# Designing a minibinder for 7,8-dihydroneopterin aldolase

The target is 7,8-dihydroneopterin aldolase from Rhodocyclales.

Target sequence: MDDCLIGLEGLRLQASIGIYAHELAAPQPLDIDLRLAIDGTLAGRSDDIRHTVDYDQVVSALEELLASRHFNLLEHLSQAMLDVLGQRFPIKRAEITLAKPLAVPKARRVSVTRSAEWKREAVKVVAG

Starting minibinder: GAWKELAVEVDGSRFTFEYNPETRGINIVAADDEDADVDAAVDDAANSITITVRRAGRPTETYQLTVNGDIARIKLIRAD

The predicted pose of the binder on its target:
């Protein structure tokens, strides 16, 4: 296992998410915990930011997705976030937990956890 | 899903890149030569990847990498 795990924990963003009238009417806080597996070999050796995933850009990508439309289900939003991250960043695996801290008065939060893995296709390099 | 791996061997050194043809992103993930500083950038106009290799006391080498499907072709285009 040569993977390096980058954690973005406790990220709080505003999200238009849910099916209840108050959720359709206004955004609410969404807590995001994210773990990304990358090939960290060169970044660990070189101390060069060009060799890792820029977590500020990860947050911006999630903000762009959340701003794009209303989502009904945490299950769908979590998949959409994983799809965006896997498309835009060179990550091998990811796990995301989305939680509504204000959704149910009797519960501390309601959450969904989803994971994804992306395989690399090798490109044959020849002279010429 | 759309990220591809490119293992490139030039001048006896091996470099590994991850490349996304849809987003045009490129990232260097491994180099087995501590003395080489390697950069890669997508050249949209030429539909290719430019790889620059710098080593102290040696000319800077520039390679062009053209990716077509599952095969990429590499050639030296400059050494100065």
């Amino acid at each position: 296992m040569d993977d390096c795990l980058i954690g973005l924990e406790g990220l709080r963003l505003q999200a238009s998410i849910g099916i209840y009238a108050h959720e359709l009417a206004a955004p609410q806080p969404l807590d995001i915990d994210l773990r990304l597996a990358i090939d960290g070999t060169l970044a660990g050796r070189s101390d060069d930011i060009r060799h890792t995933v820029d977590y500020d850009q990860v947050v911006s990508a999630l903000e762009e997705l959340l701003a794009s439309r209303h989502f009904n289900l945490l299950e769908h939003l979590s998949q959409a976030m994983l799809d965006v991250l896997g498309q835009r960043f060179p990550i091998k695996r990811a796990e995301i937990t989305l939680a509504k801290p204000l959704a149910v008065p009797k519960a501390r939060r309601v959450s969904v956890t989803r994971s994804a893995e992306w395989k690399r296709e090798a490109v044959k390099v020849v002279a010429g | 899903g759309a990220w591809k791996e490119l293992a490139v061997e030039v001048d006896g050194s091996r470099f590994t890149f991850e490349y996304n043809p849809e987003t045009r992103g490129i990232n260097i993930v491994a180099a087995d030569d501590e003395d080489a500083d390697v950069d890669a950038a997508v050249d949209d106009a030429a539909n290719s990847i430019t790889i620059t290799v710098r080593r102290a006391g040696r000319p800077t080498e520039t390679y062009q990498l053209t990716v077509n499907g599952d095969i990429a072709r590499i050639k030296l285009i400059r050494a100065d």

None of these binders has been made or tested, so every structure and binding effect is a prediction.

## 1. N27Y

The starting design has no reliable modelled position on the target, so N27, in its third strand, has no assignable contacts. For binding to the target, N27Y is predicted to be beneficial, and this candidate becomes the current lead.

Y27 rests against target P90. Aromatic rings pair well with proline, which may give the binder a foothold.

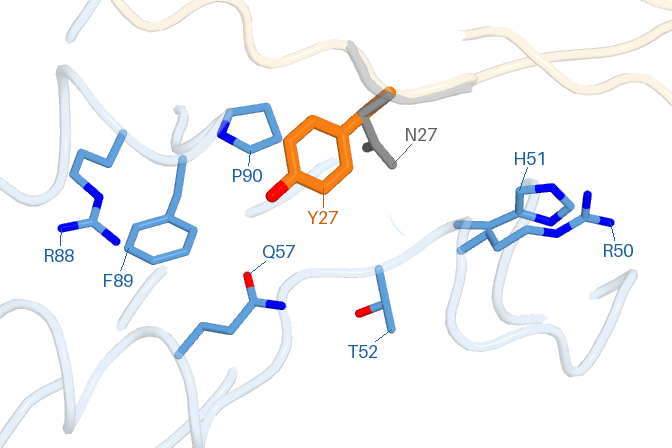
N27Y near target R88, F89 and P90, with the old side chain gray, the new one orange and target residues blue. Each close-up shows one of several predicted models, with close polar atoms joined by dashes; some don't hold up in repeat predictions, and the text doesn't count them.

## 2. R73E

R73, in the binder's seventh strand, lies against target V126. Bearing R73E, the binder is expected to bind with essentially unchanged strength, so the lead keeps arginine.

E73 only grazes target V126 and G128. The tolerated charge reversal suggests that arginine's positive charge contributes little here.

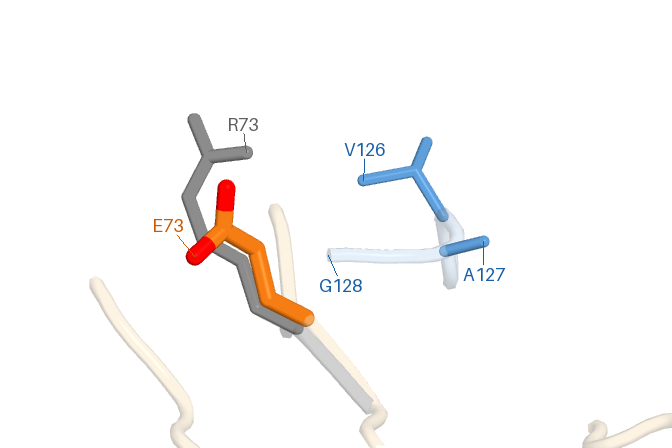
R73E beside target V126, A127 and G128.

## 3. W3L and R73Y

First-strand W3 nestles against target R88, F89, P90 and R120, hydrogen-bonds to the backbone of G86 and F89, and pairs its own backbone with E121. Binder R73 touches target V126. The W3L/R73Y variant is predicted to bind far less avidly than the current lead, and neither mutation is kept.

The binder no longer finds a dependable placement. Losing tryptophan's broad ring and hydrogen-bond donor is a plausible cause, though R73Y may contribute.

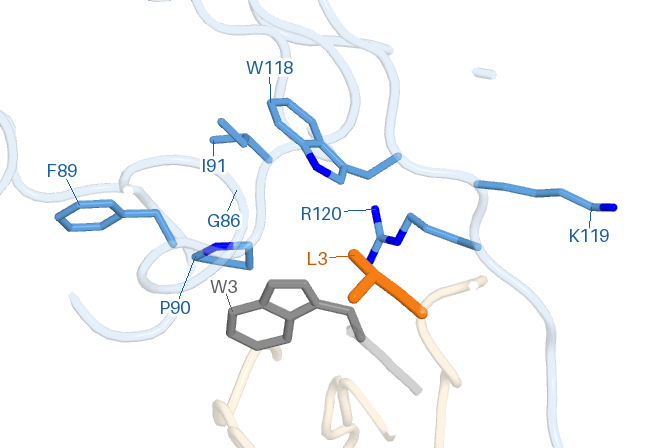
W3L among target G86, F89, P90 and R120.

## 4. E18L and I74L

Second-strand E18 touches target P90 and forms a salt bridge with R120. Seventh-strand I74 contacts target V125 and makes backbone hydrogen bonds with V126 and G128. Together, E18L and I74L are predicted to be highly beneficial for binding, and both join the lead.

L18 still contacts target P90 and R120, while L74 keeps the backbone bonds but leaves V125. Binder V29 gains target D39, and W3 loses target R120. Leucine may suit the nonpolar surface of proline and arginine's stem better than glutamate does, but neither mutation is tried alone.

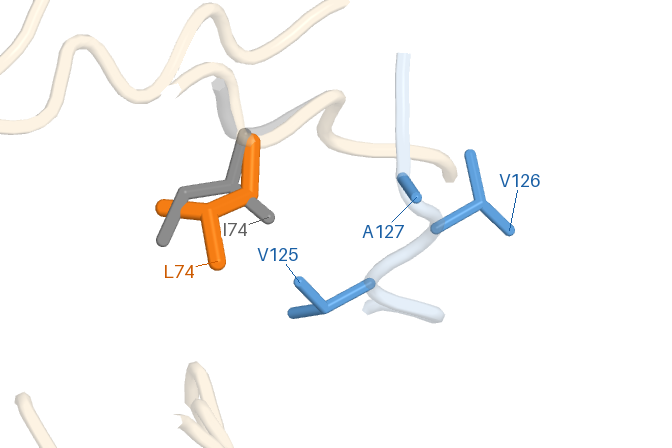
I74L alongside target V125, V126 and A127.

## 5. K4E and R73K

First-strand K4 forms a salt bridge with target E121 and leans on V123, while binder R73 meets target V126. With K4E and R73K, the binder is expected to bind much less strongly, and both are dropped.

E4 still touches target V123 but puts a negative charge beside E121, and K73 only brushes target V126. Turning attraction into repulsion could explain the loss, although the two effects cannot be separated.

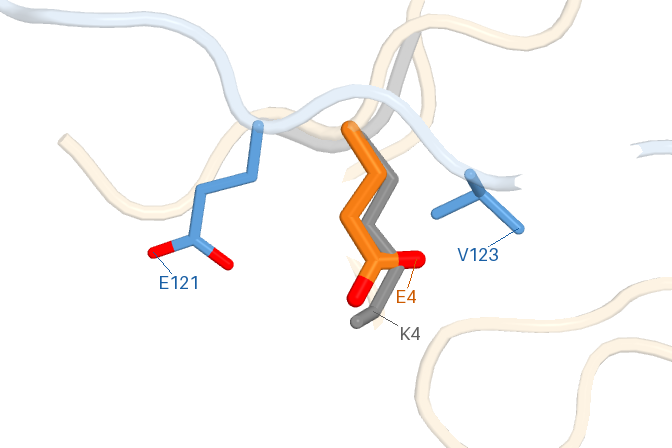
K4E next to target E121 and V123.

## 6. A2Y, I28Q and D70K

Loop residue A2 skims target K119 and E121, third-strand I28 contacts target L42 and H51, and loop residue D70 pairs backbones with target K124. The A2Y/I28Q/D70K variant is predicted to bind more avidly than the current lead, and replaces it.

Y2 settles against target G86, Q87 and W118. Q28 retains isoleucine's contacts and adds a hydrogen bond to target H51. K70 keeps the backbone pairing, while binder T23 loses a hydrogen bond to target Q87's backbone. Both the added aromatic surface and the new polar contact may help.

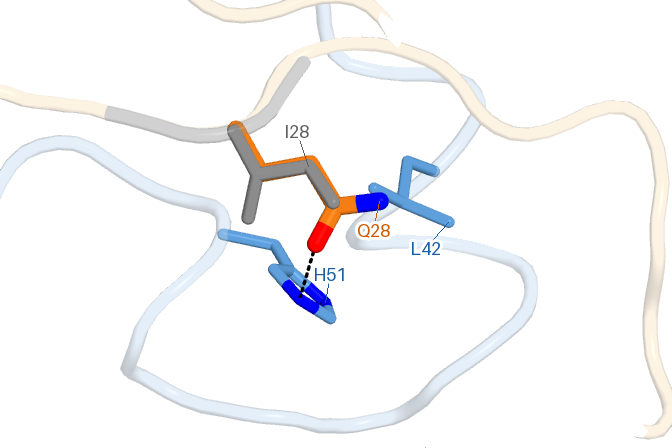
I28Q with target L42 and H51.

## 7. E5Y

E5, in the first strand, makes backbone hydrogen bonds with target E121 and V123. E5Y is predicted to be detrimental to binding, so glutamate stays.

Y5 hydrogen-bonds to target D39 and R120 and touches A122. However, binder W3 trades its backbone pairing with target E121 for a bond to Q87's backbone, and binder L6 and E22 lose target V125 and Q87, respectively. The ring seems to gain its contacts at the expense of others.

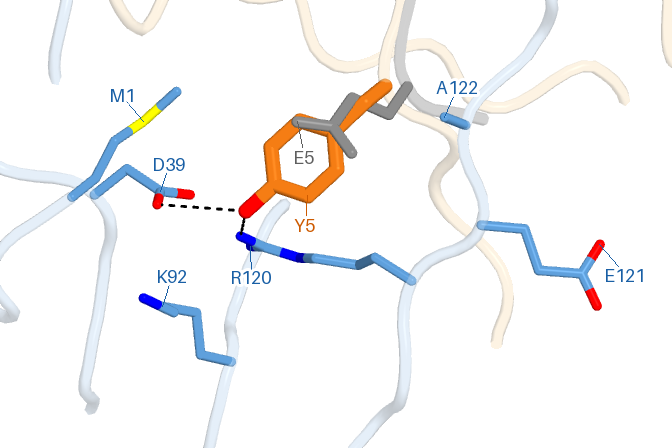
E5Y near target D39, R120, E121 and A122.

## 8. G1M and I71T

N-terminal G1 grazes target K119, and seventh-strand I71 lightly touches target V123, K124 and V126. Carrying G1M and I71T, the binder is modelled to bind far less strongly, and the lead stands.

M1 lies along target K119, R120 and E121, T71 remains peripheral, and binder L6 loses target V125. The first strand may shift, but these contacts hardly explain so large a drop.

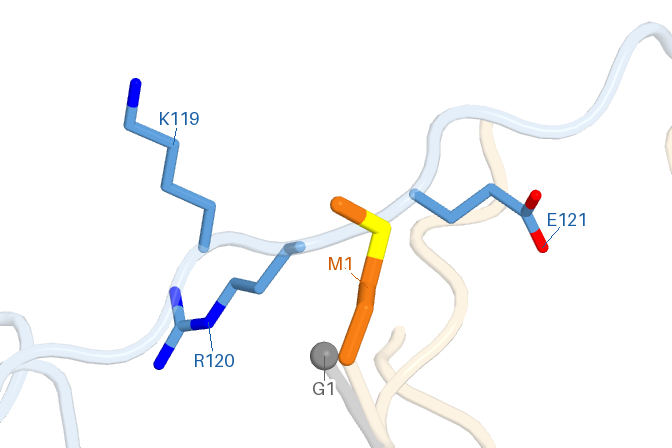
G1M beside target K119, R120 and E121.

## 9. G1Q, Y2L and K70W

In the binder's loops, G1 brushes target K119, Y2 covers target G86, Q87 and W118, and K70 pairs with target K124's backbone. The G1Q/Y2L/K70W variant is expected to bind less avidly than the current lead, and is set aside.

Q1 contacts target K119 and W70 keeps the pairing, but L2 reaches only target Q87, which loses its hydrogen bond with binder E22. Reduced coverage at position 2 may be part of the cost.

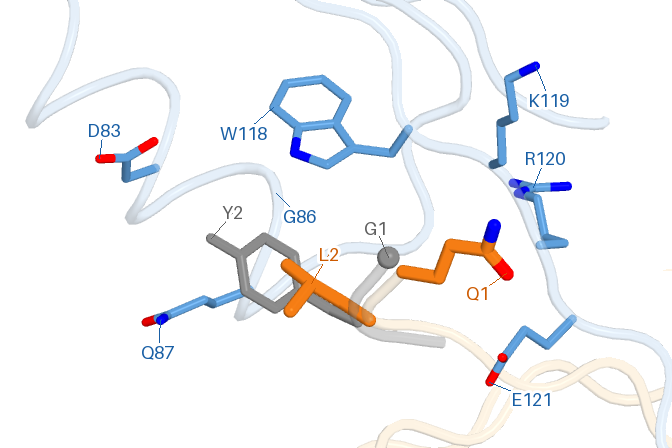
Y2L and G1Q near target G86, Q87, W118 and K119.

## 10. W3F, A7W and R73Y

W3 hydrogen-bonds to the target backbone at G86 and F89, first-strand A7 skims target V125, and R73 now contacts target V126 and G128. For binding, W3F, A7W and R73Y together are predicted to be strongly detrimental, and none is kept.

F3 still sits against target R88, F89 and P90, but its ring cannot donate a hydrogen bond. W7 and Y73 make only glancing contacts, and binder L6 loses target V125. Aromatic bulk alone may be insufficient at position 3, though this candidate shares R73Y with candidate 3.

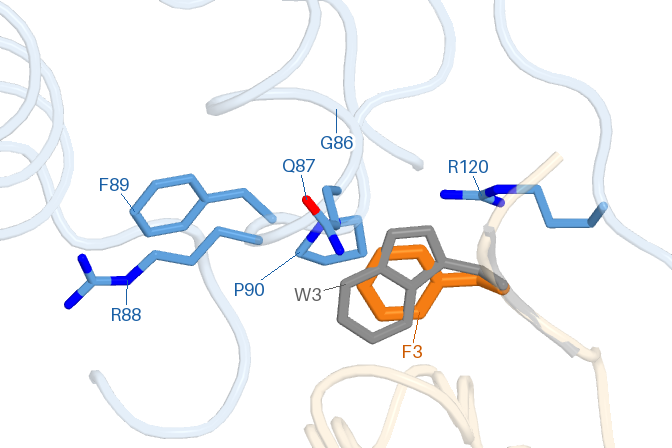
W3F among target G86, R88, F89 and P90.

## 11. E34P

Loop residue E34 rests against target R45. Bearing E34P, the binder is expected to bind about as strongly as before, leaving the lead unchanged.

P34 scarcely reaches target R45, suggesting that this contact matters little and that the loop tolerates proline's rigidity.

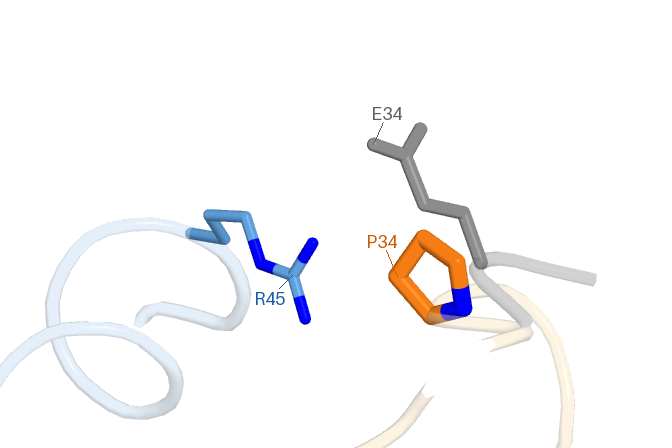
E34P beside target R45.

## 12. G69Y

G69, in a binder loop, has marginal contact with target V123. The G69Y variant is predicted to bind less avidly than the current lead, so glycine remains.

Y69 is equally marginal, and binder A72 gains contact with target V125. The contacts do not explain the decline; perhaps the loop needs glycine's flexibility.

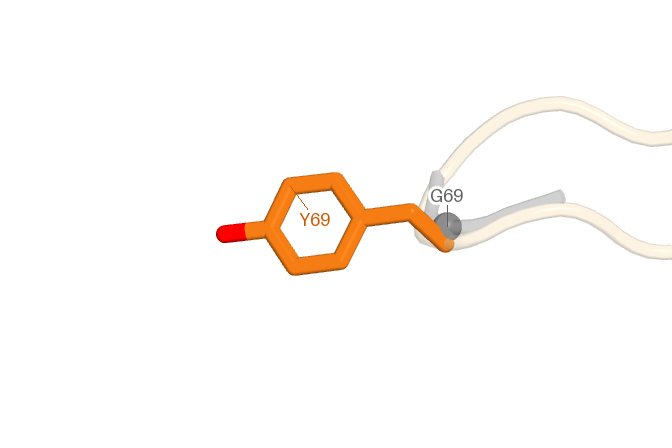
G69Y, with no target residue close enough to be drawn.

## 13. T23H

Loop residue T23 leans on target Q87. T23H is predicted to be neutral for binding and is not adopted.

H23 hydrogen-bonds to target Q87 and touches R88, but binder E22 loses its own bond to Q87. The gain and loss may simply cancel.

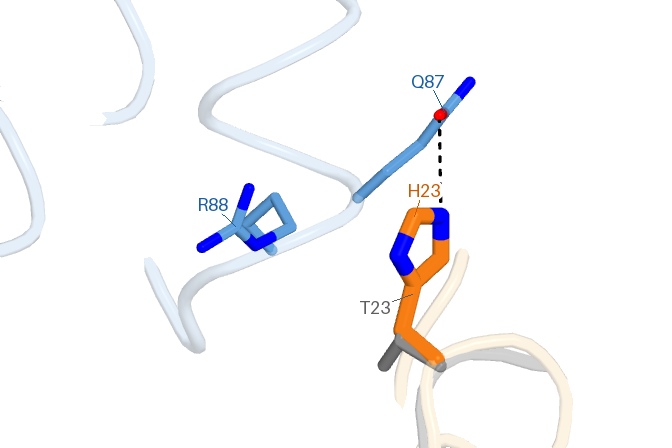
T23H with target Q87 and R88.

## 14. V38Q and R73F

Fourth-strand V38 grazes target R50, while R73 lies against target V126 and G128. With V38Q and R73F, the binder is expected to bind less strongly, and both are discarded.

Q38 and F73 only brush target R50 and V126, respectively. Binder K70 gains target E121, but L6 loses target V125. A looser fit along the target's C-terminal stretch may be responsible.

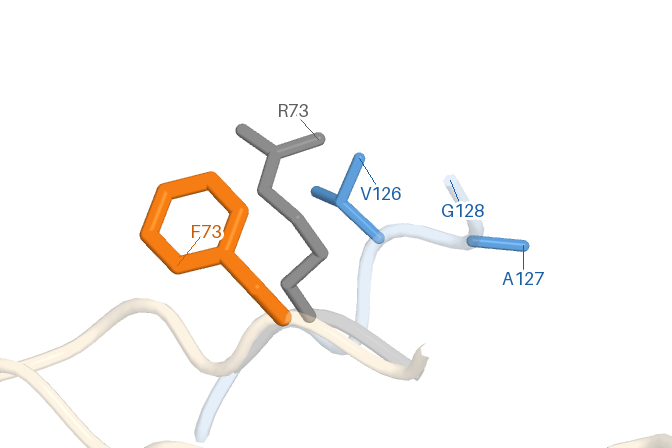
R73F alongside target V126, A127 and G128.

## 15. N20H and V29L

Second-strand N20 hydrogen-bonds to target Q87's backbone, and third-strand V29 touches target D39. The N20H/V29L variant is computed to bind less avidly than the current lead, which stays in place.

H20 contacts target Q87 without that bond, while L29 extends to target L42. Binder T23, Y27 and A30 gain contacts, but Y2 loses target G86 and W118, and L6 loses target V125. The losses apparently outweigh the gains.

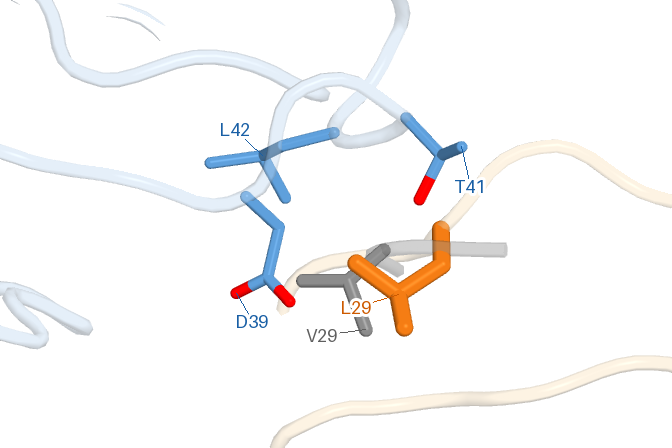
V29L near target D39, T41 and L42.

## 16. A7F, D37Q and A72F

A7 skims target V125, fourth-strand D37 forms a salt bridge with target R50, and seventh-strand A72 pairs backbones with target K124 and V126. Combining A7F, D37Q and A72F is predicted to be very detrimental to binding, and the candidate is dropped.

F7 adds little and Q37 forfeits the salt bridge. F72 contacts target V123 and V125, but binder K70 loses its backbone bond to target K124. Lost charge pairing and a crowded strand are both plausible causes.

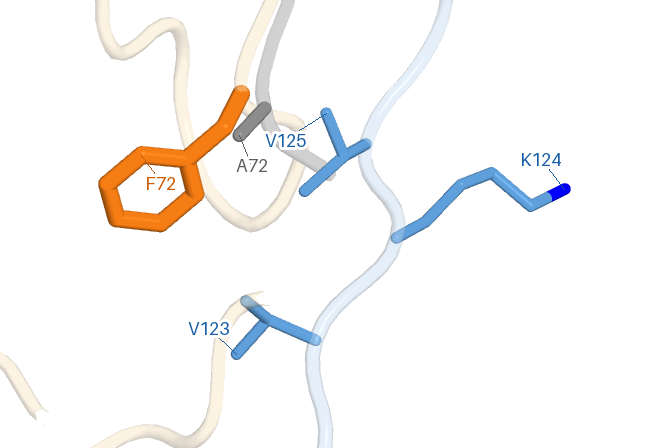
A72F beside target V123, K124 and V125.

## 17. A31W and K70L

Third-strand A31 and loop residue K70 hydrogen-bond through their backbones to target R45 and K124, respectively. Bearing A31W and K70L, the binder is modelled to bind less strongly, so neither carries forward.

Both bonds persist, W31 rests on target L42 and R45, and L70 meets target E121. Binder L6 again loses target V125, hinting that the added contacts disturb the existing fit.

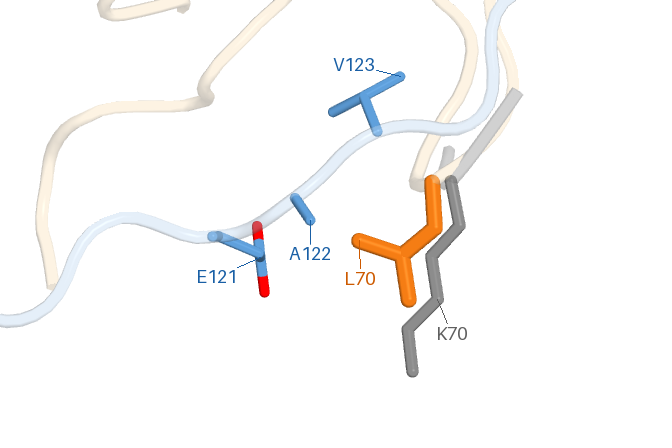
K70L near target E121, A122 and V123.

## 18. E5I, E34K and A72L

E5 pairs backbones with target E121 and V123, as A72 does with target K124 and V126. E34 touches target R45. The E5I/E34K/A72L variant is expected to bind far less avidly than the current lead, and is rejected.

I5 and L72 add side-chain contacts along target residues 120–123, while K34 has no stable partner, perhaps repelled by target R45. Binder W3 loses its backbone bond to target E121, and binder L6 and Q28 lose packing against target V125 and H51, respectively. The hydrophobic replacements may distort the paired strands.

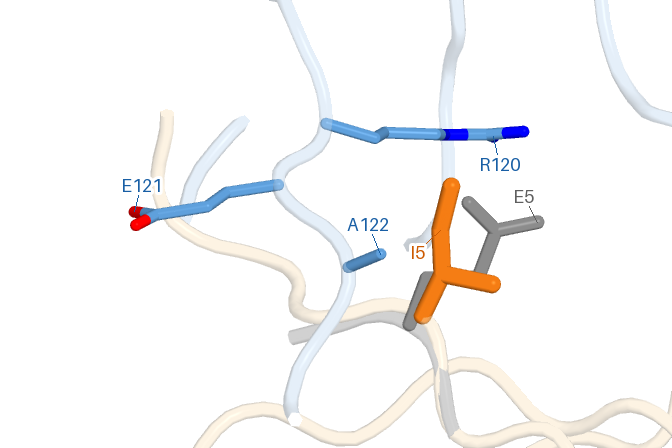
E5I with target R120, E121 and A122.

## 19. E5R and L6M

In the first strand, E5 bonds to the target backbone at E121 and V123, and L6 spans target V123 and V125. For binding, E5R with L6M is predicted to be highly detrimental, and the lead is retained.

R5 puts positive charge near target R120 and loses the V123 backbone bond, while M6 misses target V125. Binder Q28 gains hydrogen bonds, but V29, A31 and E34 lose their target contacts. Charge repulsion and altered packing may together shift the binder.

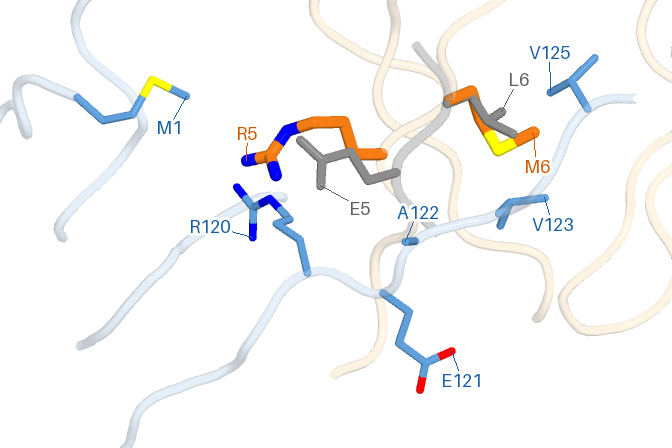
E5R and L6M near target R120, E121, V123 and V125.

## What this target wants from a binder

The best design is candidate 6, which carries A2Y, E18L, N27Y, I28Q, D70K and I74L. It has a confidently modelled interface and is predicted to bind far better than the start.

Final sequence: GYWKELAVEVDGSRFTFLYNPETRGIYQVAADDEDADVDAAVDDAANSITITVRRAGRPTETYQLTVNGKIARLKLIRAD

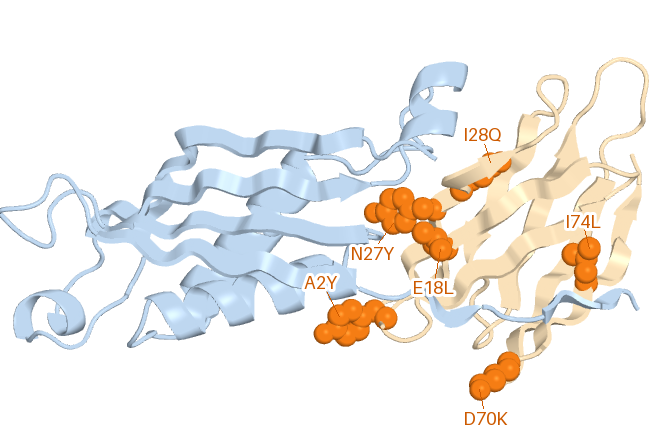
The final complex, with the target pale blue, the binder pale orange and side chains that differ from the start as orange spheres.

The predictions favor backbone pairing along target residues 121–128, supplied by binder positions 3, 5, 70, 72 and 74. In the preferred arrangement, binder K4 complements target E121 and L6 covers target V123 and V125. That V125 contact disappears in many poorer candidates.

Around target residues 86–90, the favored design offers aromatic Y2, W3 and Y27, nonpolar L18, and hydrogen bonds from W3, N20 and E22. Elsewhere, polar Q28 bonds to target H51, and the binder's acidic D37 and D39 pair with target R50. Of the adopted mutations, only N27Y shows its predicted benefit in isolation.

The predictions argue against replacing binder W3, E5 or G69, enlarging A72, or placing like charges beside target R120 and E121, though much of this evidence comes from combined mutations. Above all, they discourage adding side-chain contacts at the cost of the existing strand pairing and packing.